The target is a STAS domain-containing protein from Eubacteriales.

Target sequence: MVKIWMEQGRIYVGGIIINHHFKKVQRALEEMAREESRMVVDLGELEFIDETGVSQLLGMIDRFNDRGIQVELINAQDKVLARFLQVGARLWLDKQLFSKVG

Starting minibinder sequence: SSEKMKVIQEIYAGWIESVLEGAKEYPEDYRELKRAFDRYMRVARRGEDTNEPFLELVYVAAGVLQRLEARARAAQ

Backbone model:
């Protein structure tokens, strides 16, 4: 179960993000973005996120940046951070491989 | 766009700087990650193409973080 709440000007995302859970995260971040040009998202309670969730979160951060809204992700547990790093390396490698072929 | 990729790189670089701090007690991991981090930062500061240095940095950081986690579990 994904859990989302706000406390002291930060957005907290906890629990588990798989498959369709990301729509809930997206909606919550979009609501907060209406009031702020800078958001801090605390991932300290996040226990797991799948590859699709990482890709969707990074894509959403990119779209917020296009709107002039900065997003900072903080406090990820080491197991979750490792997931972000592994997925990021794979996605970035895929782009480099396609660029070299093309 | 290239600015979109730069924003993602900057987010990752910030996380990786934290991994580097955690690696200070392990000289081989620290040296490996520091070398990749300093190379990335130098290329970025010069405004050159960061794609290859960034990819190397992320791969090295992922490996270092995995080893830091394994050591933490063994110490418990």
């Amino acid at each position: 179960m994904v859990k989302i709440w706000m406390e002291q000007g930060r957005i907290y995302v906890g629990g588990i993000i798989i498959n369709h859970h990301f729509k809930k995260v997206q909606r919550a971040l979009e609501e907060m973005a209406r009031e702020e040009s800078r958001m801090v998202v605390d991932l300290g309670e996040l226990e797991f996120i799948d590859e699709t969730g990482v890709s969707q979160l990074l894509g959403m951060i990119d779209r917020f940046n296009d709107r002039g809204i900065q997003v900072e992700l903080i406090n990820a547990q080491d197991k979750v951070l490792a997931r972000f790093l592994q997925v990021g390396a794979r996605l970035w490698l895929d782009k480099q491989l396609f660029s070299k072929v093309g | 766009s290239s600015e979109k990729m730069k924003v993602i790189q900057e987010i990752y670089a910030g996380w990786i700087e934290s991994v580097l701090e955690g690696a200070k007690e392990y000289p081989e991991d620290y040296r490996e990650l520091k070398r990749a981090f300093d190379r990335y930062m130098r290329v970025a500061r010069r405004g050159e193409d960061t794609n290859e240095p960034f990819l190397e940095l992320v791969y090295v950081a992922a490996g270092v973080l995995q080893r830091l986690e394994a050591r933490a579990r063994a110490a418990q």

Every structure here is a prediction, and every effect on binding is computed from those models rather than measured.

## Variant 1: F54V and L65Q

We begin with F54V and L65Q, both on the binder's helix 3, and the variant scores below the starting design. In that design, Phe54 rests against the target's Trp92, and Leu65 against its Asp78, Leu81 and Ala82. With one made smaller and the other polar, the binder can't be placed reliably. Lost hydrophobic packing is a likely cause, though we can't say which swap matters more. The start remains our working design.

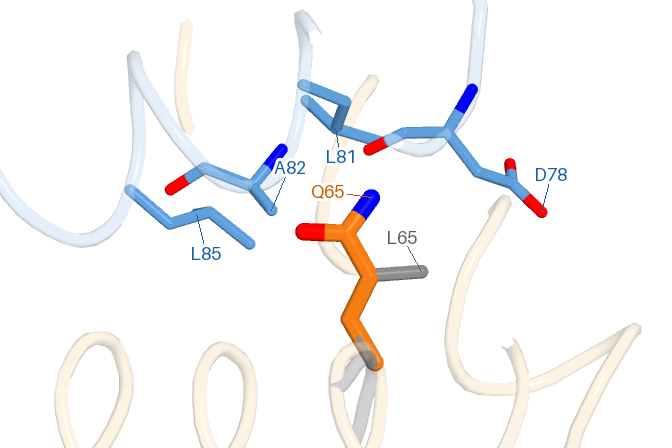
L65Q near target Asp78, Leu81, Ala82 and Leu85, with the variant laid onto the earlier pose, the old side chain gray, the new one orange and target residues blue. Each close-up shows one of several predicted models, with close polar atoms joined by dashes; a bond that most other predictions lack is treated as absent in the text.

## Variant 2: Q9W

Over on helix 1, Q9W also scores below the working design. The binder's Gln9 lies against the target's Trp92, and you might expect a second tryptophan to stack there. Instead the predicted complex becomes uncertain, perhaps because the rigid double ring has too little room. We keep glutamine.

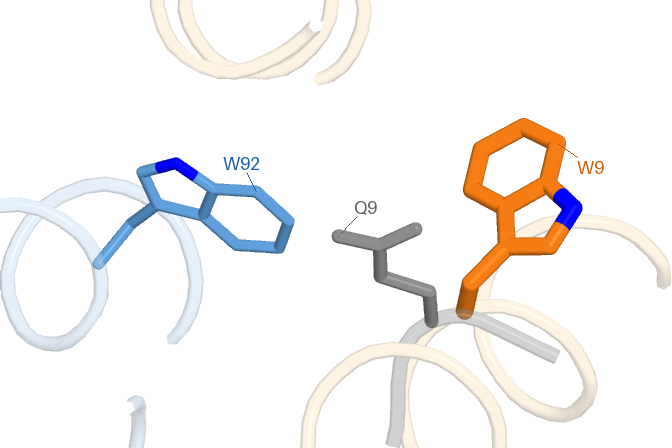
Q9W beside the target's Trp92.

## Variant 3: A61Y

With A61Y on helix 3, the variant comes in below the working design. The binder's Ala61 only grazes the target's Leu85, and the tyrosine version yields no dependable arrangement. A light contact, it seems, needn't mean there is space to fill.

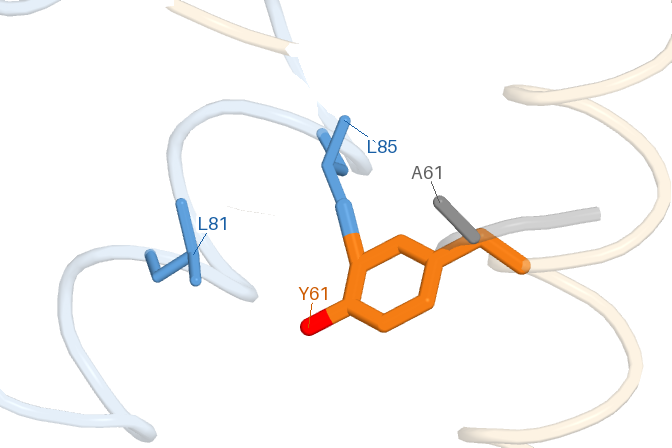
A61Y with target Leu81 and Leu85.

## Variant 4: A62E

One residue along, A62E scores below the working design. Ala62 sits on the target's Leu85, and with glutamate the binder's placement is in doubt. Putting a charge against a leucine plausibly costs something, since the charge must shed water, and in this variant nothing appears to repay it.

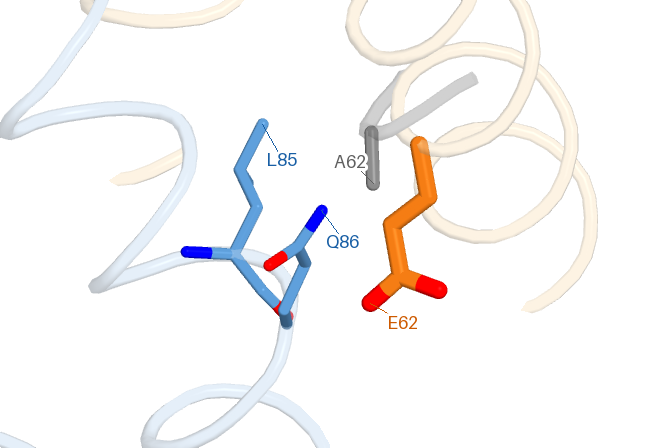
A62E near target Leu85 and Gln86.

## Variant 5: M5G, V7H and G22E

Now take M5G, V7H and G22E, all on helix 1. Together they score above the working design. Gly5 gives up methionine's contacts with the target's Trp92 and Lys95. His7 stays against the target's Asn65, as valine does, and adds a hydrogen bond to the backbone of its Val71. Glu22, replacing a glycine with no stable contact, brings a negative charge near the target's Asp78. Meanwhile, the binder's Ile8 picks up the target's Ile61.

The new hydrogen bond and packing may outweigh the lost contacts and the repulsion, but we can't credit any single swap. All three go into the working design.

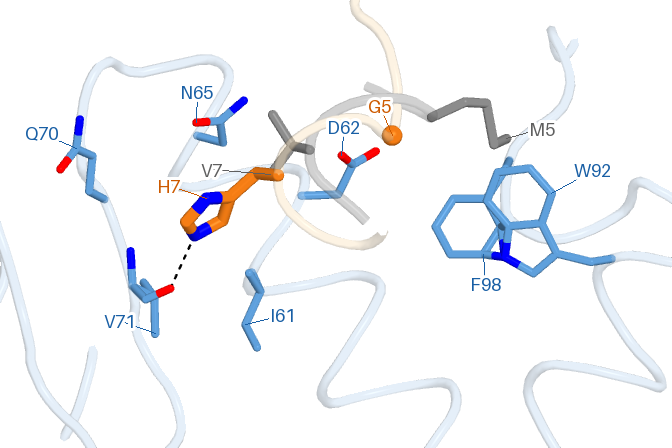
V7H and M5G among target residues including Ile61, Asn65, Val71 and Trp92.

## Variant 6: L55Y

L55Y, on helix 3, scores far below the new working design. Leu55 nestles against the target's Trp92, whereas tyrosine leaves us without a trustworthy complex. The likely reading is that this spot suits a leucine and can't accommodate a longer, flat ring with a polar tip.

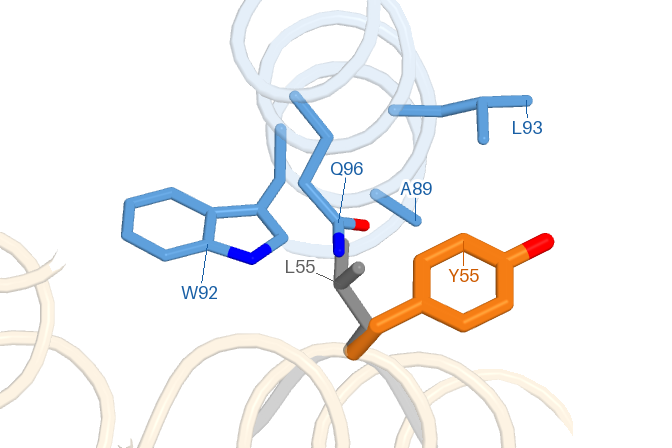
L55Y with target Ala89, Trp92, Leu93 and Gln96.

## Variant 7: I8V and I16L

Next come I8V and I16L on helix 1, and this variant lands far below the working design. The binder's Ile8 touches the target's Leu58 and Ile61, and Ile16 touches the target's Leu85. Valine is just a carbon shorter, and leucine only moves a branch, yet the prediction no longer settles on a binding mode. That suggests exact shape matters at one or both positions.

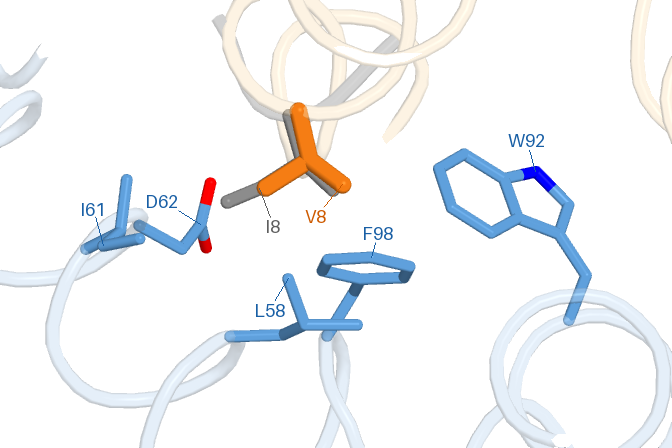
I8V near target Leu58, Ile61, Asp62, Trp92 and Phe98.

## Variant 8: K4R and H7Y

Pairing K4R with H7Y, early in helix 1, puts the variant below the working design. Lys4 lies along the target's Asp62 and forms a salt bridge with its Asp66; arginine moves that bridge to Asp62. Tyr7 keeps histidine's contacts with the target's Asn65 and Val71 and also reaches its Ile61, which the binder's Ile11 now leaves. Contacts are mostly traded here, and they don't clearly explain the drop.

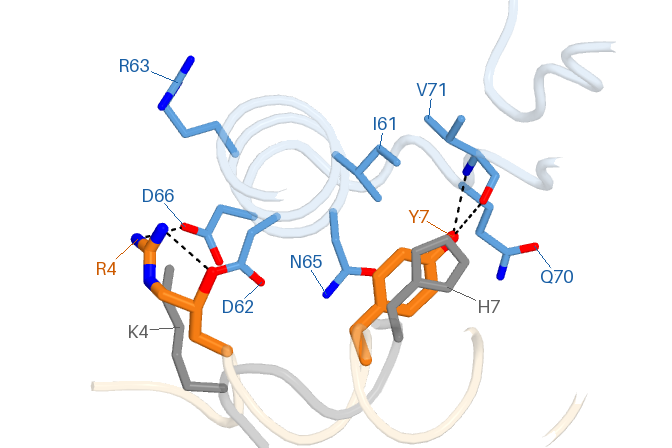
H7Y and K4R with target residues including Ile61, Asp62, Asn65, Asp66 and Val71.

## Variant 9: V58L

V58L, in the middle of helix 3, scores above the working design. Valine touches the target's Leu85 and Ala89, while leucine settles over its Gly88 and Ala89. Such small residues leave a shallow spot on a helix, which the longer side chain probably fills better. Elsewhere, the binder's Asn51 gains a hydrogen bond to the target's Trp92, and the binder's Tyr12 loses touch with Gly88. We carry V58L forward.

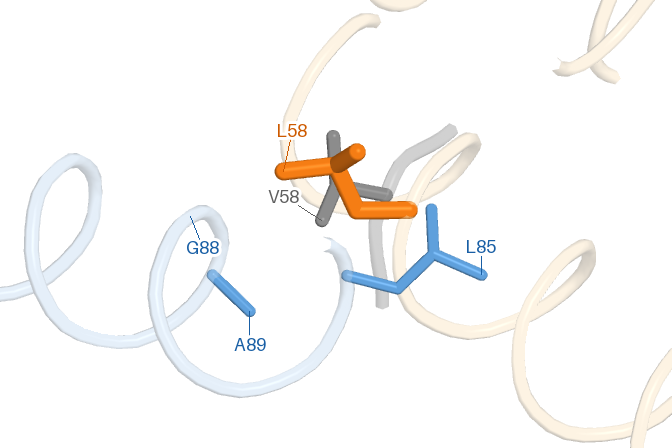
V58L against target Leu85, Gly88 and Ala89.

## Variant 10: E69L

Farther along helix 3, E69L lifts the variant above the working design. Glu69 hydrogen bonds to the backbone of the target's Lys79, but it also presses against the target's Asp78, acid next to acid. Leucine gives up the bond and keeps the Asp78 contact without the charge. Relief from repulsion appears to be worth more than that bond, and Leu69 joins the working design.

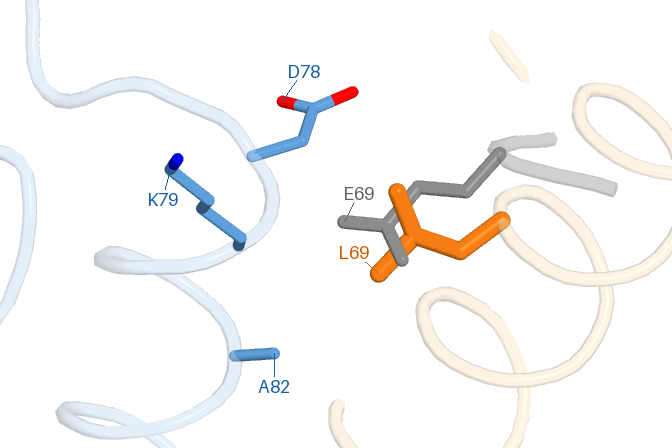
E69L near target Asp78, Lys79 and Ala82.

## Variant 11: Y12N, N51A and L55V

Here we combine Y12N on helix 1 with N51A and L55V on helix 3, and the result scores far below the working design. Tyr12 lies among the target's Leu58, Phe84 and Leu85 and hydrogen bonds to the Phe84 backbone; asparagine merely brushes the target's Leu58, Asp62 and Gly88. Ala51 loses the bond to the target's Trp92, and Val55 loses leucine's hold on its Ala89, Trp92 and Leu93. The binder also sits differently, probably because both helices lose support at once.

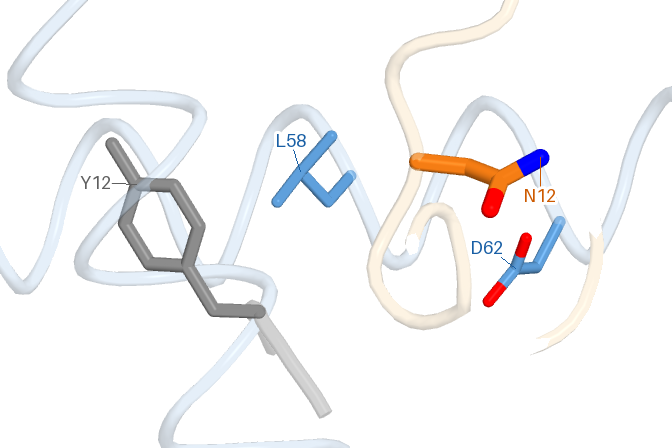
Y12N near target Leu58 and Asp62, with the old binder laid onto the new pose.

## Variant 12: K4I and L58K

K4I and L58K together fall far below the working design. On helix 1, Ile4 loses lysine's salt bridge to the target's Asp66. On helix 3, Lys58 exchanges packing on the target's Gly88 and Ala89 for a hydrogen bond to its Val87 backbone. The binder's Gln9 and Asn51 let go of the target's Trp92, and the binder's Leu55 leaves Ala89, although its Tyr59 gains the target's Leu93. A charge in this nonpolar patch may unsettle its neighbors, but the lost salt bridge could matter too.

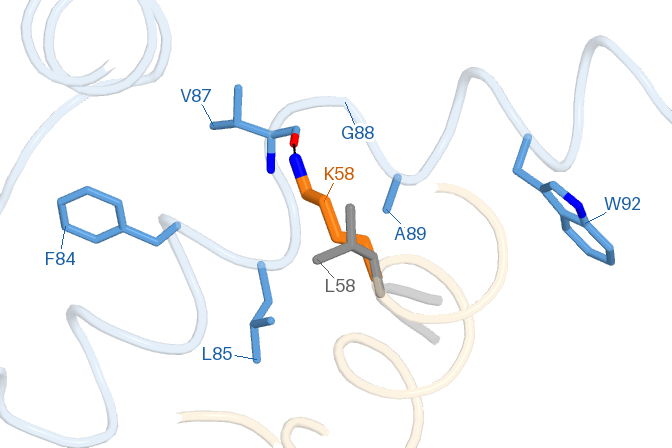
L58K among target residues including Val87, Gly88, Ala89 and Trp92.

## Variant 13: H7Y and Y12E

The helix 1 pair H7Y and Y12E scores far below the working design. His7 and Tyr12 hydrogen bond to the target's backbone, at Val71 and Phe84 respectively, and after the swaps we have no credible complex to inspect. Since Tyr7 keeps its bond in variant 8, suspicion falls more on Glu12, which puts a charge where a ring meets the target's Leu58, Phe84 and Leu85.

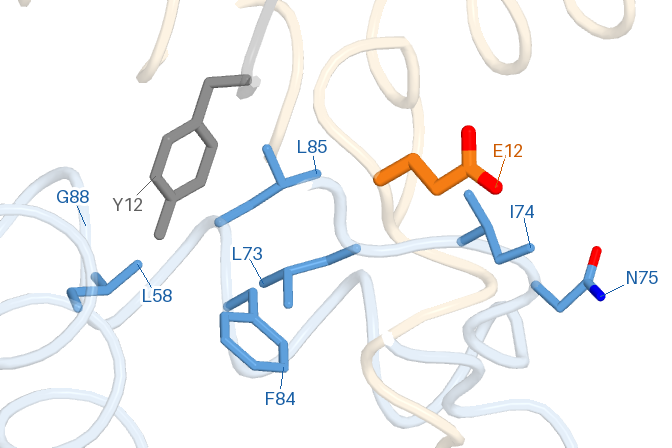
Y12E near target residues including Leu58, Phe84 and Leu85, with the variant laid onto the earlier pose.

## Variant 14: E22R and A62L

With E22R on helix 1 and A62L on helix 3, the variant scores above the working design. Arg22 turns the repulsion with the target's Asp78 into a salt bridge. Leu62 keeps alanine's contact with the target's Leu85 and extends to its Ala82 and Gln86. Both changes make chemical sense, and we can't divide the credit. The working design takes both.

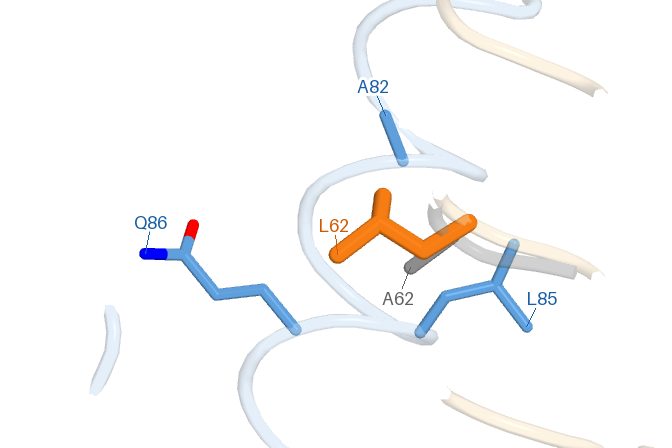
A62L against target Ala82, Leu85 and Gln86.

## Variant 15: I8S

On its own, I8S drops the variant far below the working design. From helix 1, Ile8 now touches the target's Leu58, Ile61, Asp62 and Trp92. Serine offers only a hydrogen bond to Asp62, while the binder's Tyr12 regains the target's Gly88. Apparently neither makes up for the missing hydrophobic bulk.

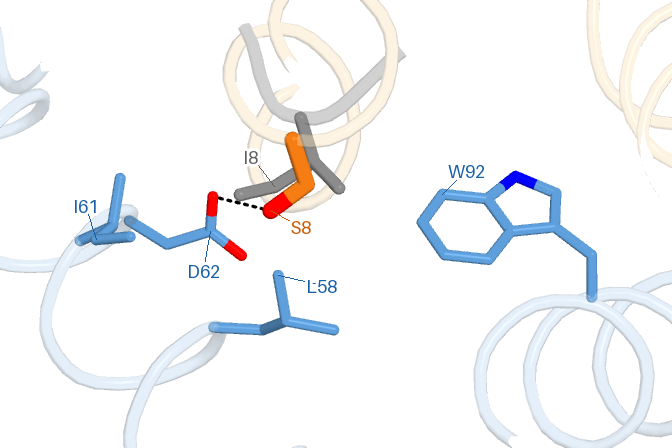
I8S with target Leu58, Ile61, Asp62 and Trp92.

## Variant 16: N51D and L62E

N51D and L62E, on helix 3, score about level with the working design. By now Asn51 only skims the target's Trp92, Lys95 and Gln96. Aspartate draws closer to them, with a hydrogen bond to Trp92 and a salt bridge to Lys95. Glu62 keeps the target's Leu85 and Gln86 but loses its Ala82. A gain at 51 may cancel a loss at 62, which would fit variant 4. We adopt neither swap.

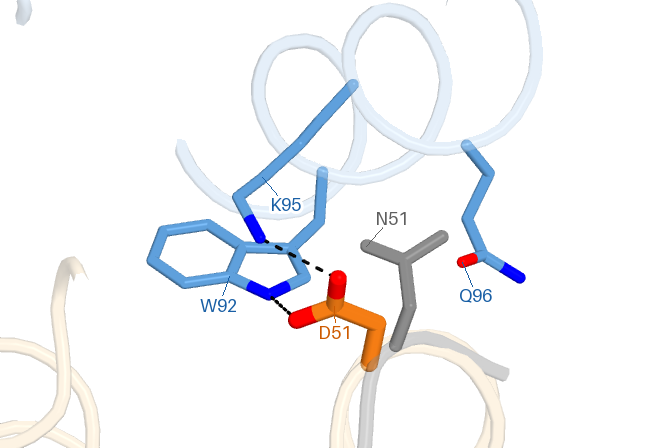
N51D beside target Trp92, Lys95 and Gln96.

## Variant 17: Y12F

Y12F removes a hydroxyl group on helix 1, and it scores below the working design. Phenylalanine still sits against the target's Leu58, Phe84 and Leu85, but the hydrogen bond to the Phe84 backbone is gone. With the packing preserved, this is good evidence that the bond contributes to predicted binding.

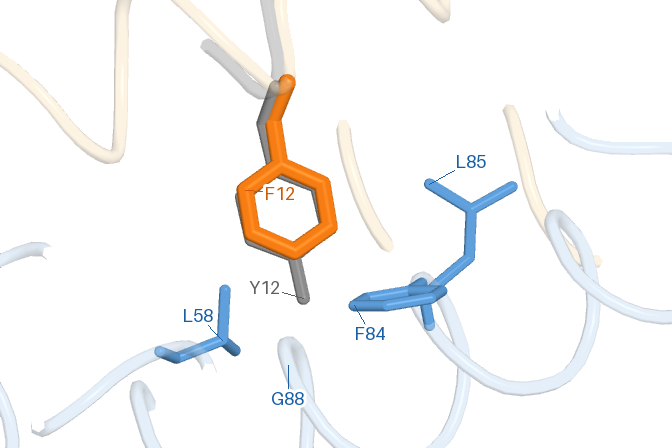
Y12F among target Leu58, Phe84, Leu85 and Gly88.

## Variant 18: N51W, A61F and L65W

Placing N51W, A61F and L65W along helix 3 sends the variant far below the working design. Asn51 makes only glancing contact around the target's Trp92, as does Ala61 at its Leu85, while Leu65 fits against its Asp78, Leu81, Ala82 and Leu85. With the aromatic rings, no convincing complex emerges. Crowding is a reasonable guess, though we can't locate it.

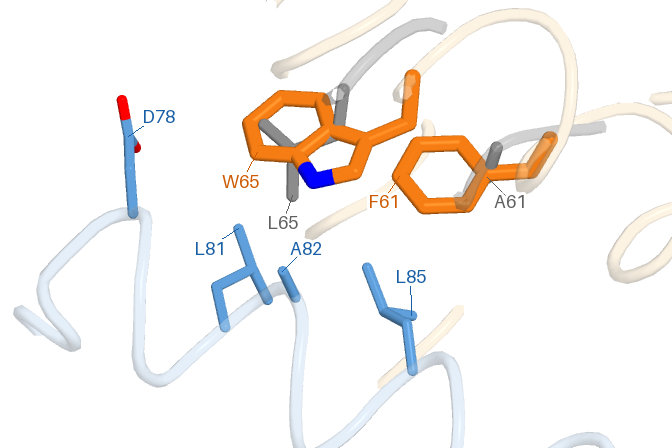
L65W and A61F near target Asp78, Leu81, Ala82 and Leu85.

## Variant 19: Y12E and F54E

Y12E on helix 1 and F54E on helix 3 score far below the working design. Tyr12 covers the target's Leu58, Phe84 and Leu85, and Phe54 meets its Trp92. With glutamates there, the model can't say with confidence where the binder sits. Presumably these nonpolar surfaces make poor partners for charged side chains.

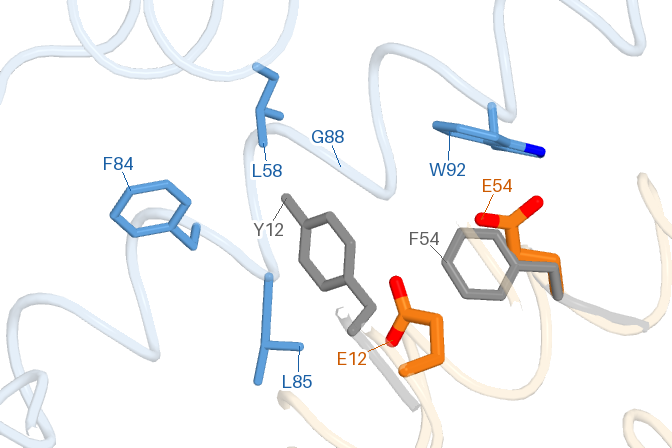
Y12E and F54E near target Leu58, Phe84, Leu85, Gly88 and Trp92, with the variant laid onto the earlier pose.

## What this target wants

The best design overall is variant 14, which scores far above the start and has a confidently predicted interface. Its net swaps are M5G, V7H, G22R, V58L, A62L and E69L.

Final sequence: SSEKGKHIQEIYAGWIESVLERAKEYPEDYRELKRAFDRYMRVARRGEDTNEPFLELLYVALGVLQRLLARARAAQ

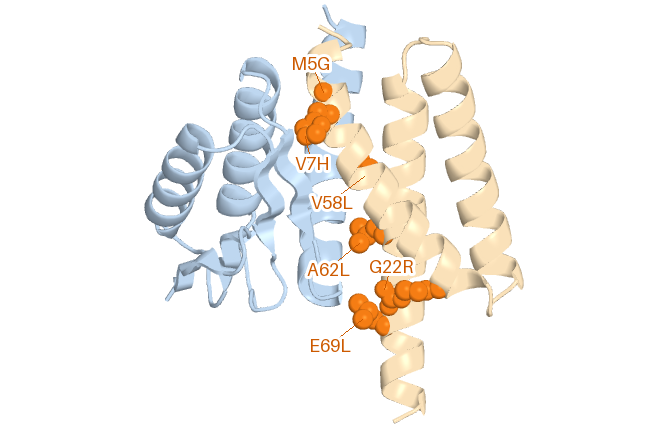
The whole final complex, with the target pale blue, the binder pale orange and the side chains that differ from the start as orange spheres.

So what do the predictions favor? On helix 1, they favor isoleucine at 8, amid the target's Leu58, Ile61 and Trp92, and tyrosine at 12, with its ring on a hydrophobic patch and its hydroxyl bonded to the target's Phe84 backbone. The binder's Ile11, Trp15 and Ile16 extend that face, though none is tested alone.

On helix 3, they favor leucine: at 55 by the target's Trp92, at 58 over its Gly88 and Ala89, and at 69 by its Asp78. The binder's Phe54, Leu62 and Leu65 continue this nonpolar strip. The best design also has polar partners at the edges, His7 for the target's Val71 backbone and Arg22 for its Asp78. For these five residues, the evidence comes from combined swaps.

As for what to avoid, the predictions go against an acid at binder position 69, small polar or charged replacements at 8 and 12, and probably a charge at 54 or 58. They also disfavor new aromatic rings at 9, 55 and 61. Overall, they favor hydrophobic side chains sized to fit, with polar groups placed where the target offers them a partner.